The target is phosphohistidine phosphatase from Pseudoalteromonas luteoviolacea.

Target sequence: MKTLRLVRHAKSSWKDSSLDDFDRPLKPKGIARAGKLAATLGPLPDTQIVTSPAKRAIDTAKILHRGFAPKNDLLRCDALYTFDPESLIDAIMQCDECFNDICIVAHNPAITAVVNLLGAPNLNNVVTCGYVELSLNAYSWEQATTKKMNYIRHLFLD

Starting minibinder: QPLTPEEERRARKMRAFRRVMREAKAAAAERGGTATFSLRDLLRFRELGEEREEELSARWKAQ

Computed backbone of the complex, before any changes:
């Protein structure tokens, strides 16, 4: 049994137009919401958090890591800096079989599209700092595109 | 273990989605650009039949 937790990074700022997209920071409201999400879900000692390296995603992931208190260190994955659902699916399929509980922090519209394709909750949008939990009854993450994942829950906090 | 009929439909939809996305990205790259996809269009794809999938694919490639 594999658990996939998908998180869209918390709310970020467009305020400083001199920053590249990669470097955009979280808003204070986004930081607070990520903390609330972590407190609501955690602890999750067996979760491996894997994040896009974009500042807004890695900062969200760090907040989640503090609250989940997982035994493993946070991992960065360059492939997760994508807005394209096909690339996000590839990244999920390539996860090592040794990871049975994975929390991915990534970006829309990829997150929303992938959640609906894999687990079939009919969600119109995964909001910033939105959390979706799916399970996969399979031996490898490669089977994510052939076996139906089960929708477990979602958490969209105010 | 063989897939259930529902799982087979999902797998076919997933393969179609991935193919269409890769083709649109390749077409955009040939024009020196980057393919972009609206959330609305991405959500619609999961509900489309095969004929409508190809119509959307053609629109994405032409952009």
């Amino acid at each position: 049994m594999k658990t996939l937790r998908l998180v869209r990074h918390a709310k970020s700022s467009w305020k400083d137009s001199s920053l590249d997209d990669f470097d955009r920071p979280l808003k204070p409201k986004g930081i607070a919401r990520a903390g609330k999400l972590a407190a609501t879900l955690g602890p999750l000692p067996d979760t491996q958090i894997v994040t896009s390296p974009a500042k807004r995603a890695i900062d969200t992931a760090k907040i989640l890591h503090r609250g989940f208190a997982p035994k493993n260190d946070l991992l960065r994955c360059d492939a997760l800096y994508t807005f394209d659902p096909e690339s996000l699916i590839d990244a999920i399929m390539q996860c090592d079989e040794c990871f049975n509980d994975i929390c991915i922090v990534a970006h829309n519209p990829a997150i929303t599209a992938v959640v609906n394709l894999l687990g079939a909750p009919n969600l119109n949008n995964v909001v910033t700092c939105g959390y979706v939990e799916l399970s996969l009854n399979a031996y490898s993450w490669e089977q994510a595109t052939t076996k139906k994942m089960n929708y477990i829950r979602h958490l969209f906090l105010d | 273990q063989p897939l259930t009929p529902e799982e087979e439909r999902r797998a076919r939809k997933m393969r179609a989605f991935r193919r269409v996305m890769r083709e649109a990205k390749a077409a955009a790259a040939e024009r020196g650009g980057t393919a972009t996809f609206s959330l609305r269009d991405l959500l619609r794809f999961r509900e489309l039949g095969e004929e409508r999938e190809e119509e959307l694919s053609a629109r994405w490639k032409a952009q």

Every structure and binding outcome here is a computer prediction, not a measurement.

## Step 1: R46L

The binder's R46, on helix 2, rests against target N116 and hydrogen-bonds to target N122. After R46L, the predicted affinity is higher, and this variant becomes the parent, the best design so far and the basis for the next change.

Leucine gives up the hydrogen bond but keeps target N116 and adds L117. Pairing two nonpolar side chains probably outweighs the lost polar contact.

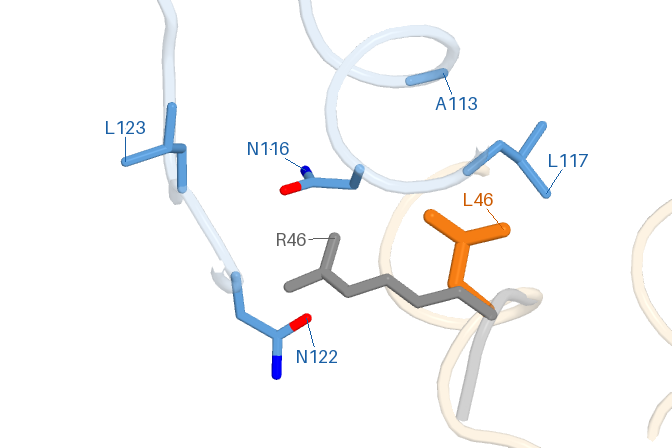
R46L near target N116, L117 and N122, with the old side chain gray, the new one orange and target residues blue. Only one of the repeated predictions is pictured each time, with dashes for its possible hydrogen bonds; the text counts only contacts that most of the models share.

## Step 2: M14R

On binder helix 1, M14 lies against target L117 and T145. If the binder is given M14R, it will likely bind far worse, so the parent stays.

The variant cannot be placed reliably on the target. A charged group may be costly to bury beside the target's leucine.

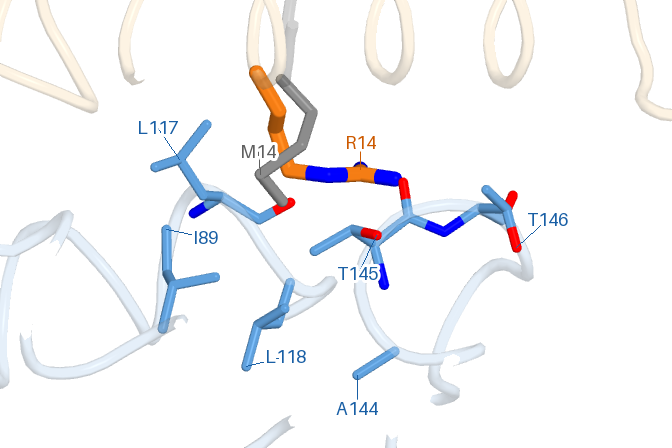
M14R laid onto the parent's pose, near target I89, L117 and T145.

## Step 3: R59K

R59, on binder helix 3, makes no lasting contact with the target. Against the parent, R59K is predicted to make a better binder, and it is carried forward.

Lysine keeps the positive charge and likewise has no steady partner on the target, so the contacts do not explain the gain.

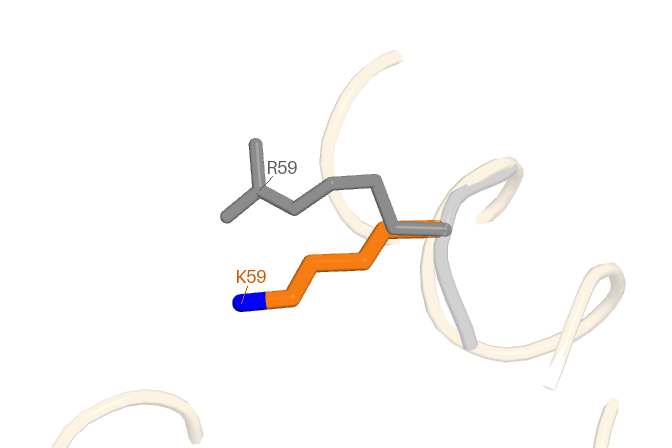
R59K, with no target residue near enough to draw.

## Step 4: L43Q

L43, on binder helix 2, touches target N124. Here's the takeaway for L43Q: predicted binding deteriorates, and leucine stays.

Glutamine still touches target N124 and hydrogen-bonds to the backbone there and at L123. Elsewhere, binder F17 picks up target I89, and binder R10 moves away from the like charge of target K148. These apparent gains may not repay the cost of pulling a polar amide out of water.

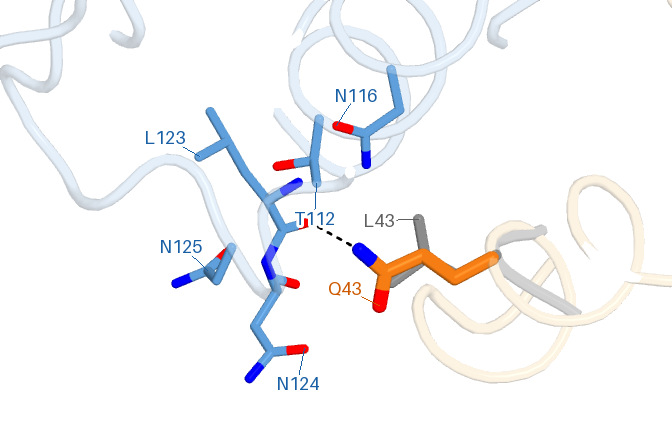
L43Q near target N116, L123 and N124.

## Step 5: L43K

The same binder leucine, beside target N124, now becomes lysine. After L43K, the computed affinity is far lower, and the change is dropped.

Lysine hydrogen-bonds to target N124 but no longer nestles against it. Together with glutamine, this suggests that nonpolar contact is worth more here than a hydrogen bond.

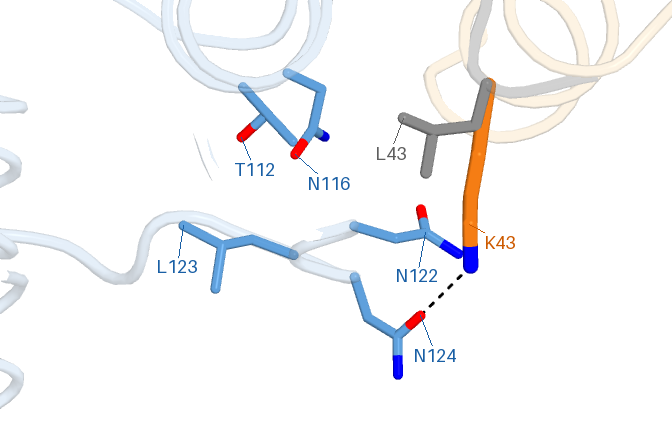
L43K near target N122, L123 and N124.

## Step 6: M21Q

M21, on binder helix 1, sits against target P85 and E86. Given M21Q, the binder will likely hold the target far more weakly, so methionine remains.

No dependable bound arrangement emerges. Glutamine is about as long as methionine, which points to its polarity as a poor match for the target's proline ring.

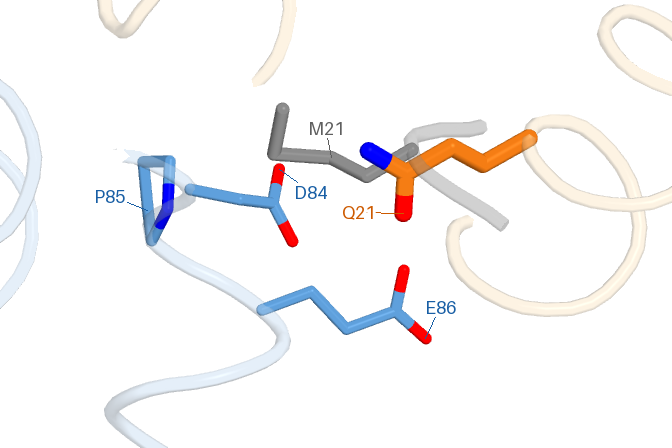
M21Q near target D84, P85 and E86.

## Step 7: E47L

E47, on binder helix 2, has no consistent target contact. Compared with the parent, E47L is predicted to give a much poorer binder and is set aside.

The variant's placement is uncertain, and no lost contact accounts for that. Glutamate may matter for the binder's own helix or charge balance.

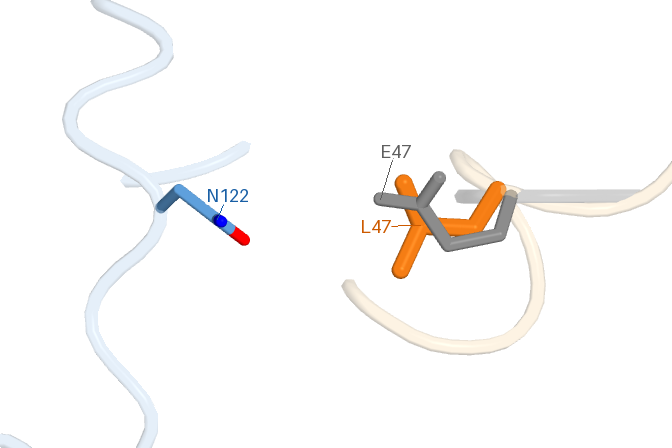
E47L laid onto the parent's pose, near target N122.

## Step 8: L39N

L39, on binder helix 2, fits against target P109, T112 and N125. The takeaway for L39N is that modelled binding deteriorates sharply, and the parent stands.

Asparagine only grazes target P109, T112, A113 and N124, while binder R10 again leaves the vicinity of the charge on target K148. The small polar side chain probably cannot reproduce leucine's snug fit.

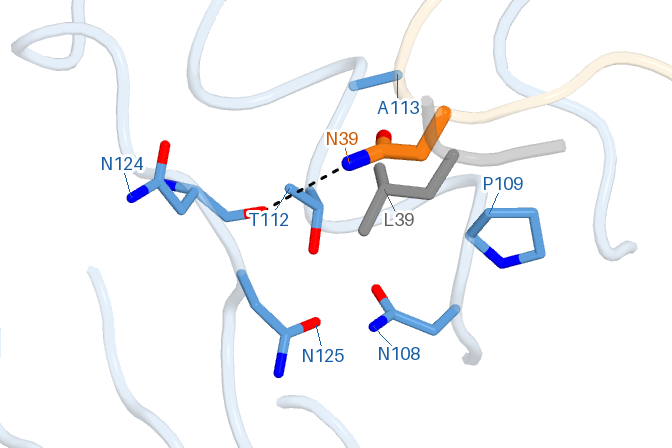
L39N near target P109, T112, A113 and N124.

## Step 9: M14H

In the current parent, binder M14 touches target I89, L117 and T145. After M14H, the expected affinity is far lower, so methionine is retained.

As with arginine, there is no trustworthy pose to inspect. Both results suggest that this largely nonpolar patch prefers a flexible, hydrophobic side chain.

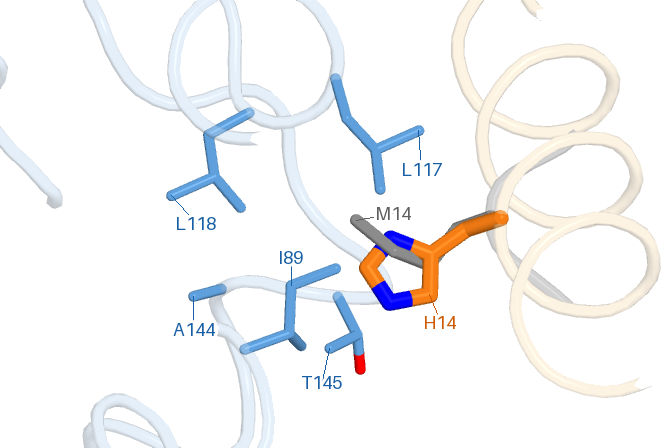
M14H near target I89, L117 and T145.

## Step 10: E47M

Binder E47, still without a steady target partner, now becomes methionine. If the binder carries E47M, it will likely bind far worse, and the change is not kept.

The complex again has no reliable arrangement. Two hydrophobic replacements now fare alike, hinting at an indirect role for glutamate that the contacts do not reveal.

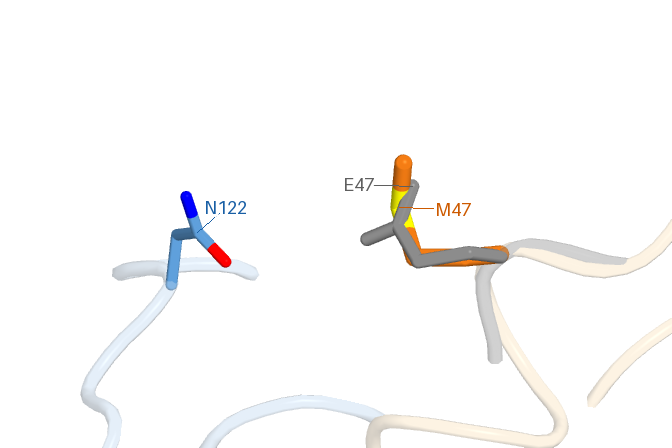
E47M laid onto the parent's pose, near target N122.

## Step 11: L42I

L42, on binder helix 2, meets target P85, P109 and A113. Against the parent, L42I is predicted to leave a poorer binder, so leucine stays.

Of those three partners, isoleucine keeps only A113. Binder L39 also loses target N125, although binder L43 gains target N116 and binder R10 trades its closeness to the target's K148 charge for a hydrogen bond to the L117 backbone. Isoleucine branches nearer the main chain, a shape that probably spans this site less well.

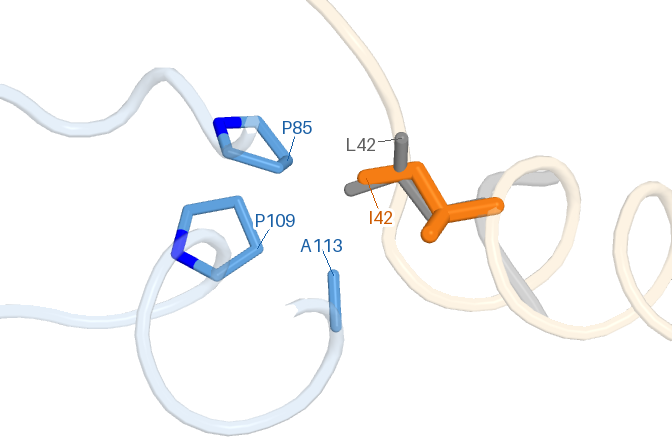
L42I near target P85, P109 and A113.

## Step 12: M21R

Binder M21, against target P85 and E86, now becomes arginine. Here's the takeaway for M21R: predicted binding falls steeply, and the parent is unchanged.

A salt bridge to target E86 might seem possible, but no convincing pose forms. As glutamine also suggests, this position seems to need a nonpolar side chain despite the acidic residues nearby.

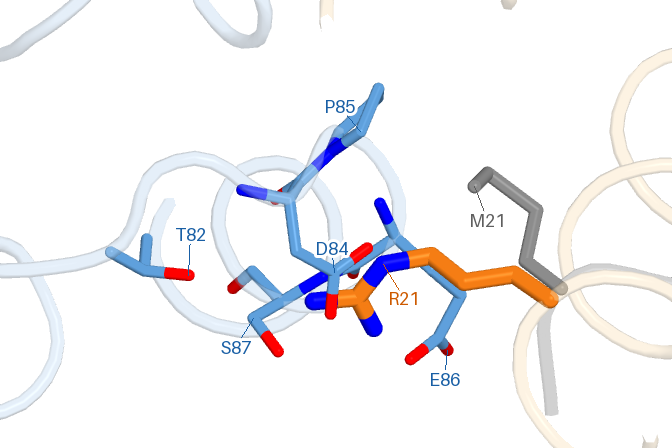
M21R laid onto the parent's pose, near target D84, P85 and E86.

## Step 13: F17L

F17, on binder helix 1, presses against target P85 and L117. After F17L, the predicted affinity is far higher, and the variant becomes the parent.

Leucine keeps only target L117, but other contacts rearrange. Binder F37 takes up target P85, binder A11 meets target T146, and binder R10 hydrogen-bonds to the target's L117 backbone while its charge moves away from that of target K148. Binder M14 loses target I89 and L117. The smaller side chain may let the whole binder settle more favorably.

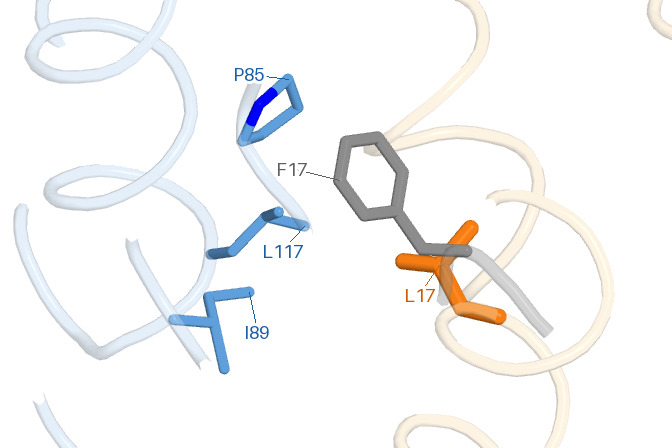
F17L near target P85, I89 and L117.

## Step 14: R10Q

R10, on binder helix 1, now hydrogen-bonds to the backbone of target L117 and lies along target K148. With R10Q, the binder will likely bind far worse, so arginine is kept.

The variant has no well-defined position on the target. Glutamine can donate hydrogen bonds, but it is shorter and uncharged, and may not reach the same backbone site.

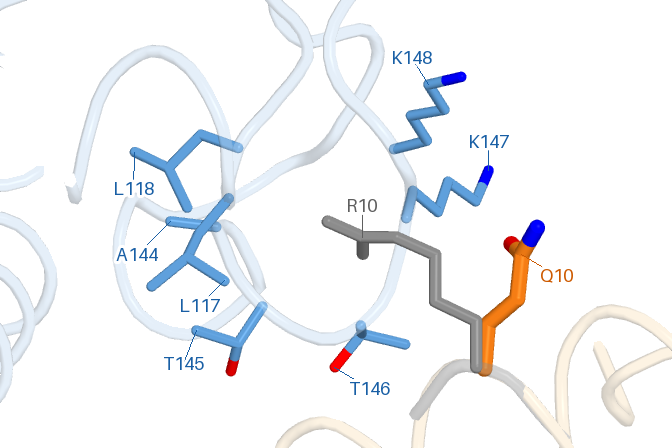
R10Q laid onto the parent's pose, near target L117, T145 and K148.

## Step 15: R52V

R52, on binder helix 3, has no persistent contact with the target. Relative to the parent, R52V is predicted to yield a better binder, and it is carried forward.

Valine makes no steady contact either, so the interface offers no direct explanation.

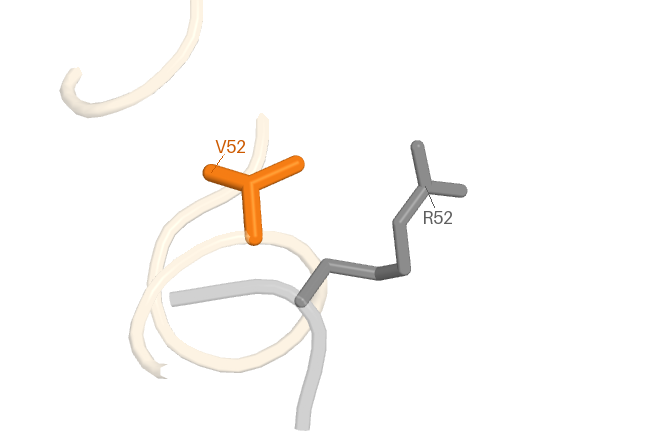
R52V, with no target residue near enough to draw.

## Step 16: L39F

In this parent, binder L39 leans on target N116. The takeaway for L39F is that computed binding weakens, and leucine remains.

Phenylalanine touches target T112, A113, N116 and N124. Binder R40 gains a hydrogen bond to target N124, and binder L42 and L43 reach target P85 and L117, respectively. The added contacts do not explain the decline, though with the asparagine result it suggests that both size and nonpolar character matter here.

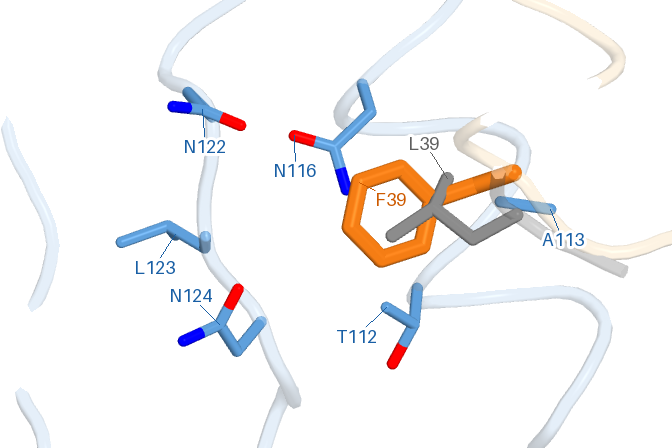
L39F near target T112, A113, N116 and N124.

## Step 17: F37P

F37, in the binder loop before helix 2, rests on target P85. After F37P, the modelled affinity is far lower, and the parent is retained.

Proline touches target D84 instead, and the binder shifts. Binder L3 loses target T146 and K147, binder E7 slides from target K147 to K148, and binder M14 and L17 pick up target L117 and P85, respectively. Losing the aromatic ring, constraining the loop, or both could be responsible.

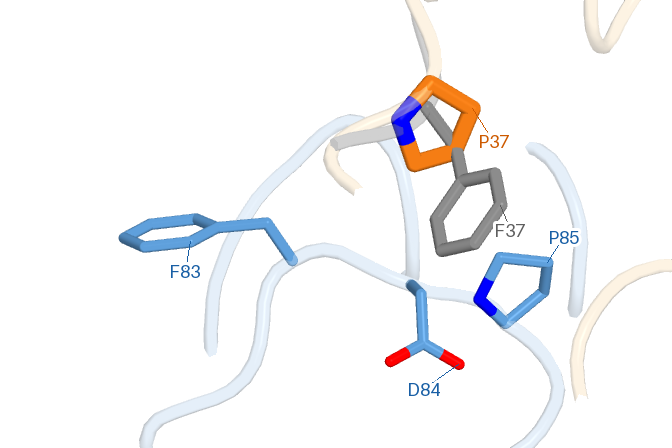
F37P near target F83, D84 and P85, with the old binder laid onto the new pose.

## The resulting design

The best design carries F17L/R46L/R52V/R59K. It is predicted to bind far better than the starting binder, with a confidently modelled interface.

Final sequence: QPLTPEEERRARKMRALRRVMREAKAAAAERGGTATFSLRDLLRFLELGEEVEEELSAKWKAQ

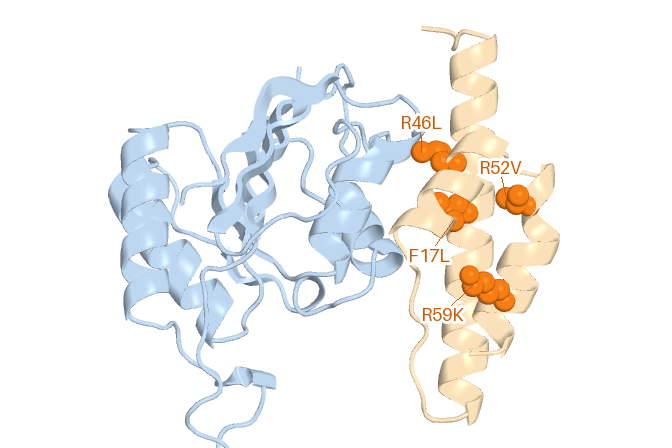
The whole final complex, with the target pale blue, the binder pale orange and side chains that differ from the start as orange spheres.

## What this target wants

The predictions favor leucines at binder positions 17, 42 and 46 around target L117, and at 39 and 43 against target N116. They also favor methionine at binder 14 and 21, phenylalanine at 37 against target P85, and arginine at 10, which hydrogen-bonds to the backbone of target L117 and T145. Binder R18, R22 and K25 form salt bridges with the target's acidic patch of D84, E86 and D90, though no step tests them. Away from direct contact, binder E47, V52 and K59 are preferred for reasons that remain unclear.

The predictions disfavor polar or charged replacements at binder 14, 21, 39 and 43, even where a hydrogen bond is gained. They also argue against phenylalanine at 17 or 39, isoleucine at 42, glutamine at 10, proline at 37 and hydrophobic residues at 47.